Antibody Fv variants against a Motilimonas ComEA family protein

The target was a ComEA family DNA-binding protein from Motilimonas, or possibly one domain of it: MKLRTFIAASLFAVTSMSQVALAADTATDTGATQEITAVSQQVININTATEGELTKIKGVGEKKSKAIIAYRKEIGQFKNVDQLLEVDGIGQSILDNNKDLLAVK

The starting Fv, with its heavy chain (HC) and light chain (LC) each numbered sequentially, was: VH: QVQLVQSGAEVKKPGSSVKVSCKTSGGTFDLFAINWVRQAPGQGPEWMGRVAPIDGSTNYAQKFQGRITITADKSTSTAYMELSSLTSEDTAIYYCARSVLFVKSNAFHYWGQGTLVTVSS VL: QSVLTQPPSASGTPGQRVTISCSGSSSNIGGGYVNWYQHLPGTAPKLLMSSGNLRASGVPARFSGSKSGTSASLAISGLRSEDEADYYCASPDSSLREVVFGGGTKLTVL

This is the structural model for those sequences.
Amino acid sequence: MKLRTFIAASLFAVTSMSQVALAADTATDTGATQEITAVSQQVININTATEGELTKIKGVGEKKSKAIIAYRKEIGQFKNVDQLLEVDGIGQSILDNNKDLLAVK
Amino acid sequence: QVQLVQSGAEVKKPGSSVKVSCKTSGGTFDLFAINWVRQAPGQGPEWMGRVAPIDGSTNYAQKFQGRITITADKSTSTAYMELSSLTSEDTAIYYCARSVLFVKSNAFHYWGQGTLVTVSS
Amino acid sequence: QSVLTQPPSASGTPGQRVTISCSGSSSNIGGGYVNWYQHLPGTAPKLLMSSGNLRASGVPARFSGSKSGTSASLAISGLRSEDEADYYCASPDSSLREVVFGGGTKLTVL
């Protein structure tokens, strides 16, 4: 079983969670280096993401994003990405399709 | 921070109705369901039903269908449960409890303090 | 009669491990979403575990849960006198379109 590699967003200087959400449509790579040249590959931290950032997860629209935020508030914070399976309409296929995009930190 | 505060204890006669309130504070009201659970002496808890304040939709346990009405008032962040045609078997502690809409477990992370309803002649 | 079945009582001495079982059906626990509550007399119930094994915020790690098939189990390791309480399992039930509870287990700490 391969370990997932979680890479905090490689920091281009500036921008925040909105760029993380945009990169969800273009994410392709698990082995980030500090060279800046890539099309932005950004990680969505499900504990800090806004509703808008969460809608950039493939298979997660406005309704599911609101449910994720409500659940996050109820439990305090997610301990792992698999807790998204608690949200109605989020199944294993959504997690698998976004595996390198999602983090809790 | 999230708190559910219920109305006080009630003594009722058979055949009457009771309406218990549940005021929520410390969070948003409309992304959650307010559930009602009762526990009679010596028995396990019974889920009675719920309301989703966002659209007022309800779901009632079959046992109470026709006797129960659950409502929500978003302007006051308060849910209500009314149970009619009371009998001595309805003597119980009545709890409100919050669950997150669209979360599969239906876990109740926050509970009210309970309201004792006694039905006696 | 409660839809989910629990033993009516359990006991242990301080430091021991105690388990409490919960039996249901394919329409409730079989869906994988069993929850556990601790209930001290005179207080509101408290969520301990959701979805079988997800510990609620502020609940000590000595509480754990598991599920298999149509059954679930709550385990309390390192038993303490403050663990003396009633314990209830609960689950959504897809056939009834309700939430169903066990009858409860009274845990005594000897």

All structures and effects on binding described here were computed from a predicted model of the interface, and none was measured.

The first variant carried HC Phe102→Leu, in CDR-H3. The phenylalanine rested against target Lys63 and Ala67, while its backbone was hydrogen bonded to the backbone of target Asp88. Incorporating the change was predicted to leave affinity about the same, so the starting design remained the incumbent, the best design so far. Leucine kept all these contacts and also touched Asp88, although HC Lys104 lost a hydrogen bond to the backbone of target Ile90. The aromatic ring apparently offered nothing that a smaller hydrophobic group could not.

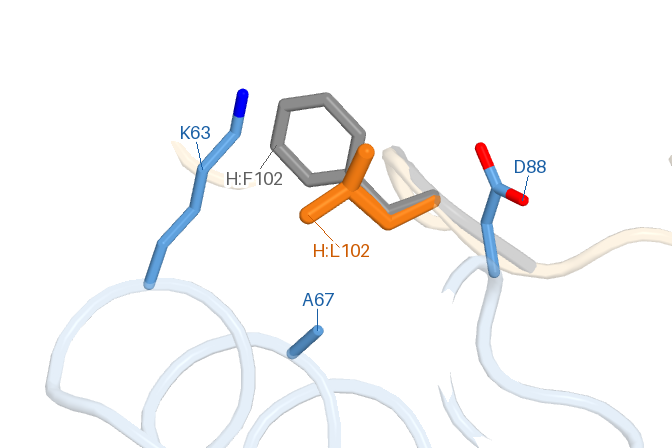
HC Phe102→Leu is shown with target Lys63, Ala67 and Asp88, with the old side chain in gray, the new one in orange and target residues in blue. Throughout, dashed lines are the polar contacts of just the one model drawn; the text counts only contacts that most of the models share.

HC Arg98→Asn altered a CDR-H3 residue that formed a salt bridge with Glu74, on a target helix. With the binder carrying this change, its predicted affinity fell, and the incumbent was kept. Asparagine still made a hydrogen bond to Glu74, but the pose shifted. A short, neutral amide was probably a poor substitute for a long side chain that paired a positive charge with the carboxylate.

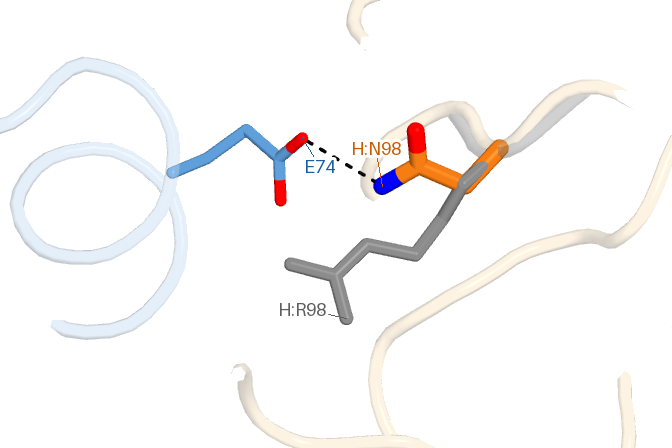
HC Arg98→Asn is shown with target Glu74.

HC Lys104→Phe came next, also in CDR-H3. The lysine donated hydrogen bonds to the backbone of target Leu85 and Ile90, shared a backbone-to-backbone hydrogen bond with Glu86, and lay against Glu86, Val87 and Asp88. The mutant was expected to bind far less avidly than the incumbent and was dropped. It could not be placed reliably on the target, so there were no new contacts to read. Where a target helix gives way to a loop, exposed carbonyls and acidic side chains suit an ammonium group, and a phenyl ring presumably failed because it supplies neither charge nor hydrogen bond donors.

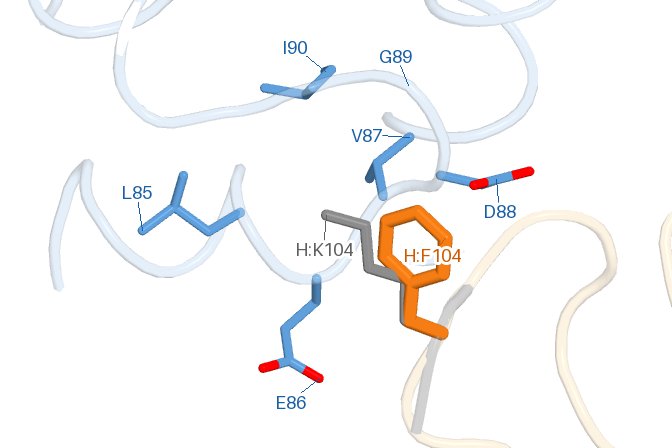
HC Lys104→Phe is shown with the target stretch from Leu85 to Ile90.

HC Phe102→Gly removed the side chain that lay on target Lys63 and Ala67, at the residue whose backbone paired with Asp88. When this change was made, modelled recognition of the target improved, and the variant became the incumbent. Glycine kept only the backbone hydrogen bond to Asp88. The pose shifted, and LC Leu54 lost touch with target Gln83. Lost contacts do not explain a gain, but the absence of a side chain, or the extra backbone freedom, may have let CDR-H3 settle more comfortably.

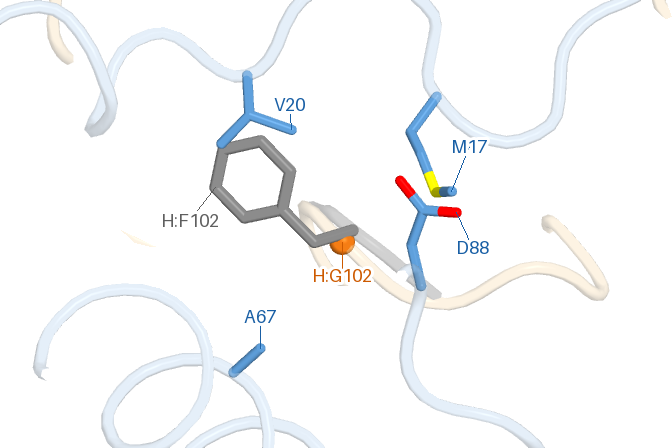
HC Phe102→Gly is shown with target Met17, Val20, Ala67 and Asp88.

On this new background, LC Arg97→Lys exchanged one basic residue for another in CDR-L3, where the arginine had no consistent contact with the target. Incorporating it had essentially no effect on computed affinity, and the incumbent stood. The pose moved somewhat, but lysine found no lasting partner either, as might be expected of a position outside the binding site.

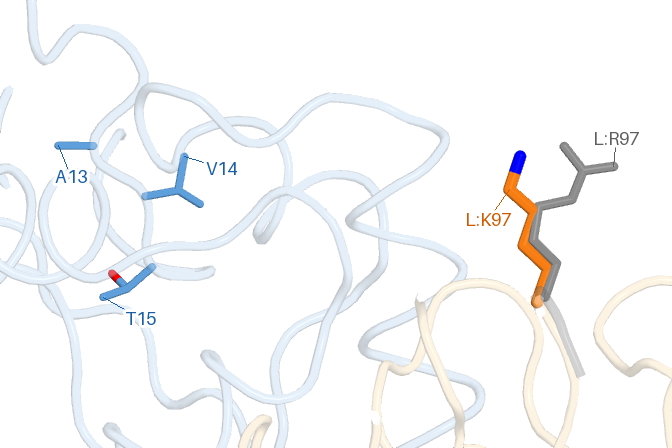
LC Arg97→Lys is shown with target Ala13, Val14 and Thr15.

LC Arg97→Ser took both length and charge away from the same unengaged residue. With serine in the binder, predicted affinity held steady, and the change was not kept. Serine made no regular contact, and although the model adopted a different pose, this brought no clear advantage. Taken with the lysine variant, the result suggested that neither size nor charge mattered much here.

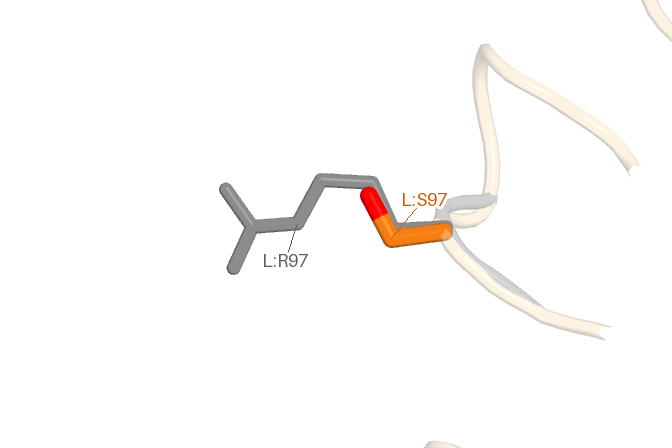
LC Arg97→Ser is shown, with no target residue near enough to be drawn.

HC Val100→Lys changed a CDR-H3 residue that sat against Ala70, Tyr71 and Glu74 on the target helix. This mutant was predicted to bind much less avidly than the incumbent and was set aside. No dependable pose emerged. Although Glu74 might have seemed an inviting partner, the valine occupied a close, partly hydrophobic spot, where a long, charged side chain was probably hard to fit and costly to shield from water.

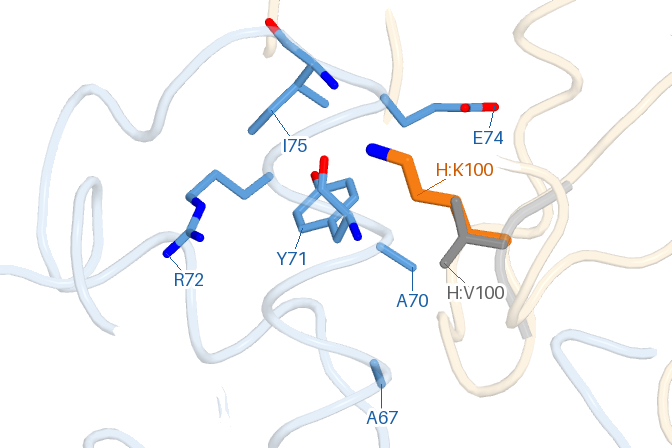
HC Val100→Lys is shown with target residues including Ala70, Tyr71 and Glu74.

HC His109→Tyr involved a residue late in CDR-H3 that leaned on target Glu74 and Ile75. Once the change was made, predicted recognition improved, and this variant took over as the incumbent, retaining HC Gly102. Tyrosine touched the same residues in a shifted pose. With no new partner to account for the gain, one plausible reading was that the larger, more hydrophobic ring covered Ile75 and the aliphatic part of Glu74 better.

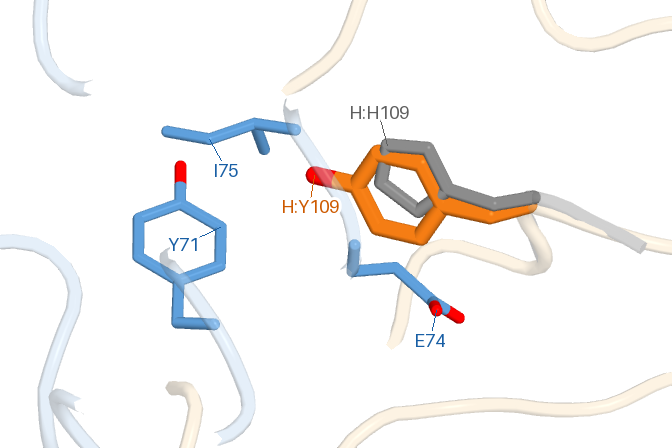
HC His109→Tyr is shown with target Tyr71, Glu74 and Ile75.

HC Phe32→Tyr added a hydroxyl to a CDR-H1 ring that, in the incumbent, contacted target Ala70 and Glu74. Incorporating it was not expected to alter affinity appreciably, so phenylalanine stayed. Tyrosine held on to Ala70 but no longer touched Glu74. The hydroxyl gained no hydrogen bond with the target, and the lost contact seemed to count for little.

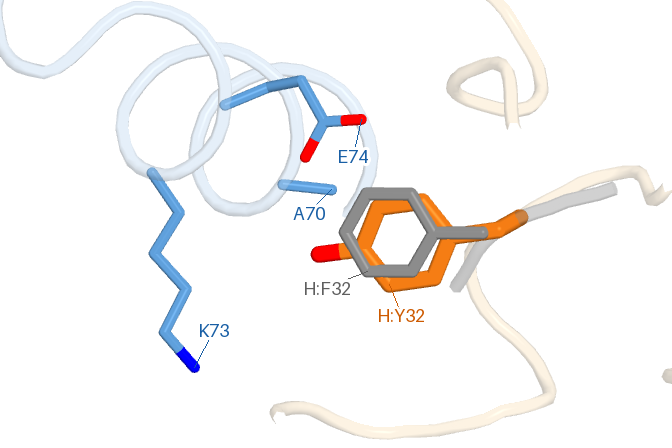
HC Phe32→Tyr is shown with target Ala70, Lys73 and Glu74.

LC Arg55→Gln neutralized a CDR-L2 residue that had been near the like-charged target Lys79 in the starting design but had no persistent contact in the incumbent. When the binder carried glutamine, its modelled affinity stayed about level, and the incumbent was retained. Glutamine did not engage the target either. There was probably little repulsion left to relieve.

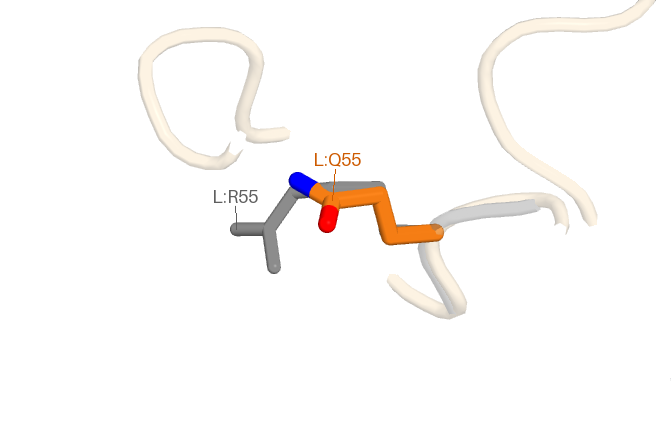
LC Arg55→Gln is shown, with no target residue within drawing range.

HC Gly102→Tyr put an aromatic ring back where glycine made only its backbone hydrogen bond to target Asp88. The mutant was computed to bind less avidly than the incumbent, so glycine was kept. Tyrosine preserved that bond but added no packing of its own. Elsewhere, LC Leu54 regained target Gln83 and LC Arg55 picked up a backbone hydrogen bond to Lys79, without rescuing the variant. Since glycine had now outperformed both aromatics, and leucine had only matched phenylalanine, the position seemed to be useful for its backbone and somewhat hindered by bulk.

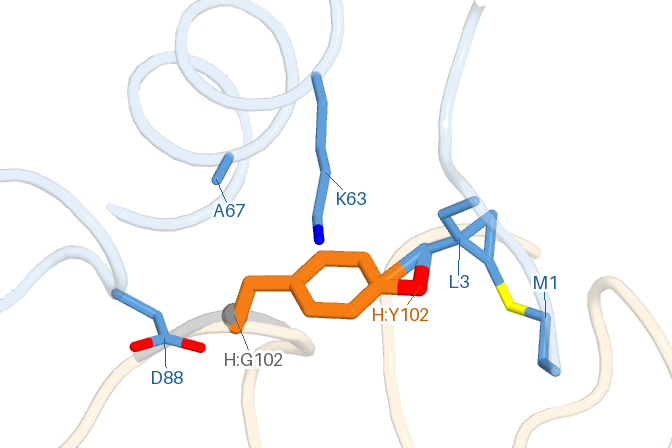
HC Gly102→Tyr is shown with target residues including Lys63, Ala67 and Asp88.

HC Val100→Pro returned to the valine that lay against target Ala70, Tyr71 and Glu74. With this change made, recognition was predicted to improve, and the variant became the incumbent, carrying HC Gly102 and Tyr109 forward. Proline kept Ala70 and Glu74 but gave up Tyr71. CDR-H1 also engaged more of the helix, with HC Leu31 gaining target Lys66 and Lys73, and HC Phe32 gaining Lys73. Like valine and unlike lysine, proline is compact and nonpolar, and its ring may have fixed CDR-H3 in a shape that let the neighboring loop approach.

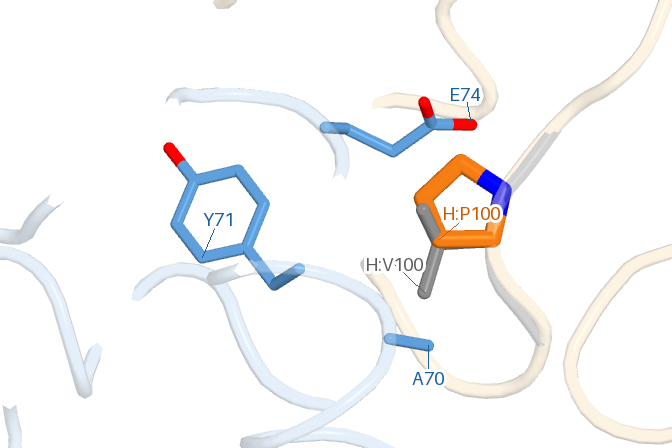
HC Val100→Pro is shown with target Ala70, Tyr71 and Glu74.

HC Leu31→Phe enlarged a CDR-H1 residue that by then spanned target Lys66, Ile69, Ala70 and Lys73. Incorporating the change reduced predicted affinity, and it was discarded. Phenylalanine reached only Lys66. The flat, rigid ring apparently could not settle into the shallow surface formed by Ile69, Ala70 and the lysine stems as a branched aliphatic side chain could.

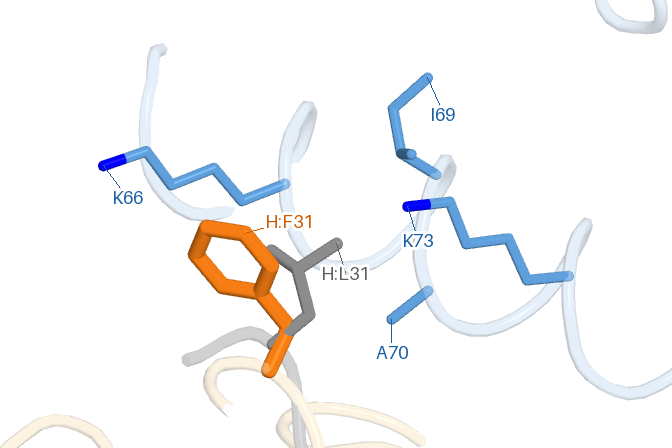
HC Leu31→Phe is shown with target Lys66, Ile69, Ala70 and Lys73.

HC Phe32→Tyr was tried again on the HC Pro100 background, where the ring touched target Lys73 as well as Ala70 and Glu74. With the binder carrying tyrosine, expected affinity was roughly unchanged, and the incumbent remained. Tyrosine kept all of the ring's contacts, while neighboring HC Leu31 lost Ala70 and Lys73. On both backgrounds the hydroxyl appeared to be tolerated without being useful.

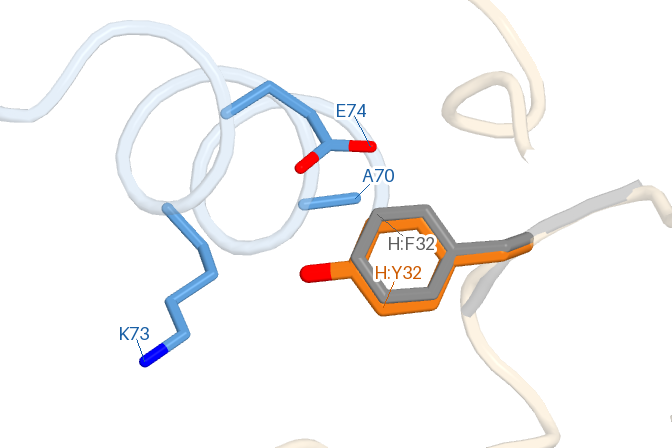
HC Phe32→Tyr is shown beside target Ala70, Lys73 and Glu74.

HC Val103→Pro altered the CDR-H3 residue that bridged target Tyr71 and Glu86. The mutant was predicted to bind far less avidly than the incumbent and was not kept. The model offered no trustworthy pose for it. Position 103 lies between HC Gly102 and Lys104, both of which paired their backbones with the target's. Proline restricts backbone angles and lacks an amide hydrogen, so it may have distorted this pairing as well as disturbing the valine's packing.

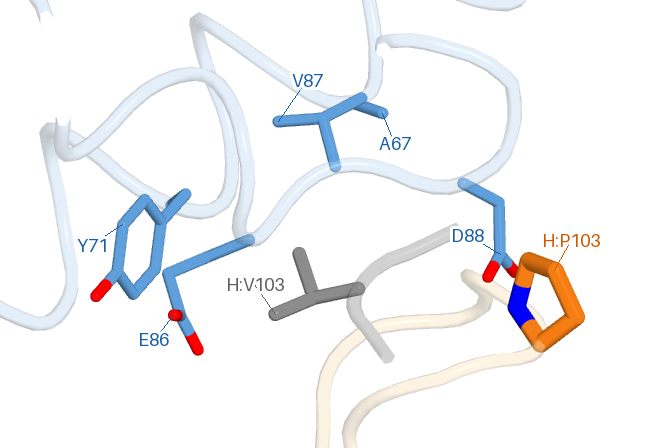
HC Val103→Pro is shown with target Ala67, Tyr71, Glu86, Val87 and Asp88.

HC Leu31→Ile moved the branch point of the side chain resting on target Lys66, Ile69, Ala70 and Lys73. When the change was made, computed recognition continued much as before, and leucine was retained. Isoleucine kept the same partners, while HC Ile54 gained target Lys66 and HC Pro100 touched Tyr71, with no clear benefit. Set beside the phenylalanine variant, this suggested that the site suited a medium-sized aliphatic residue, whatever its branching.

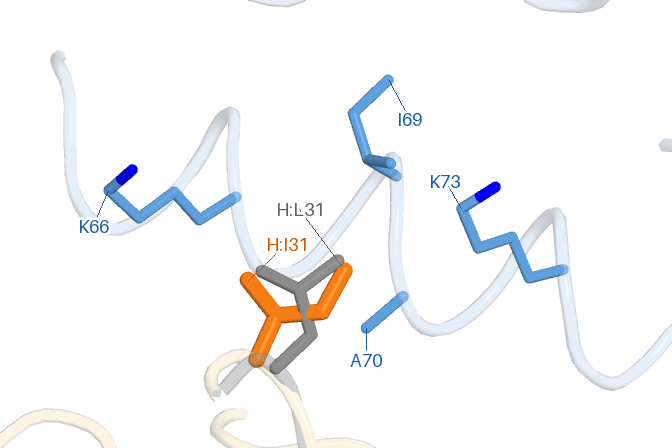
HC Leu31→Ile is shown with target Lys66, Ile69, Ala70 and Lys73.

The best design overall combined HC Val100→Pro, Phe102→Gly and His109→Tyr, all in CDR-H3. It had a confidently modelled interface and was predicted to bind far better than the starting Fv. Its sequence was: VH: QVQLVQSGAEVKKPGSSVKVSCKTSGGTFDLFAINWVRQAPGQGPEWMGRVAPIDGSTNYAQKFQGRITITADKSTSTAYMELSSLTSEDTAIYYCARSPLGVKSNAFYYWGQGTLVTVSS VL: QSVLTQPPSASGTPGQRVTISCSGSSSNIGGGYVNWYQHLPGTAPKLLMSSGNLRASGVPARFSGSKSGTSASLAISGLRSEDEADYYCASPDSSLREVVFGGGTKLTVL

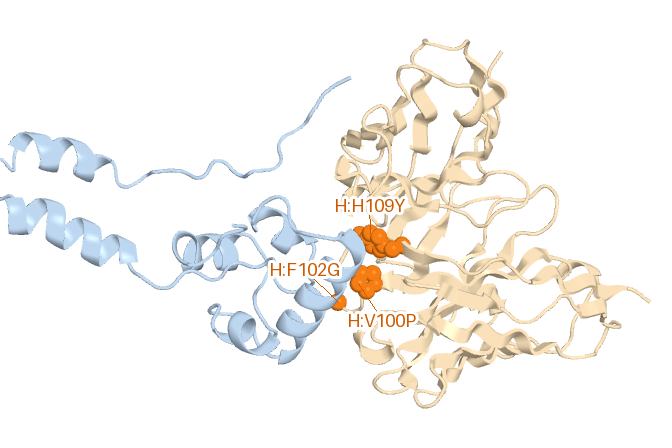
The whole final complex is shown with the target in pale blue, the binder in pale orange and the side chains that differ from the start as orange spheres.

The predictions favored a binder that held two neighboring parts of this target, mainly through CDR-H3. On the helix from target Lys66 to Ile75, they favored leucine or isoleucine at HC 31, phenylalanine or tyrosine at HC 32, arginine at HC 98 to pair with Glu74, a compact nonpolar residue at HC 100 (proline did best), and tyrosine at HC 109 over Glu74 and Ile75. Along target Leu85 to Ile90, they favored glycine at HC 102 bonding to the Asp88 backbone, valine at HC 103 against Tyr71 and Glu86, and lysine at HC 104 donating hydrogen bonds to the target backbone. HC Tyr110 on target Glu74, and LC Ser51 and Leu54 on Glu86, completed the interface but were never varied.

The changes to avoid, by these predictions, were above all lysine at HC 100, proline at HC 103 and phenylalanine at HC 104, followed by aromatics at HC 31 or 102 and loss of the salt bridge from HC 98. The changes tried at LC 55 and 97 made little difference. Overall, the models favored close-fitting nonpolar side chains on the helix, positive charges directed at Glu74 and the loop carbonyls, and a CDR-H3 backbone free to pair with the target's.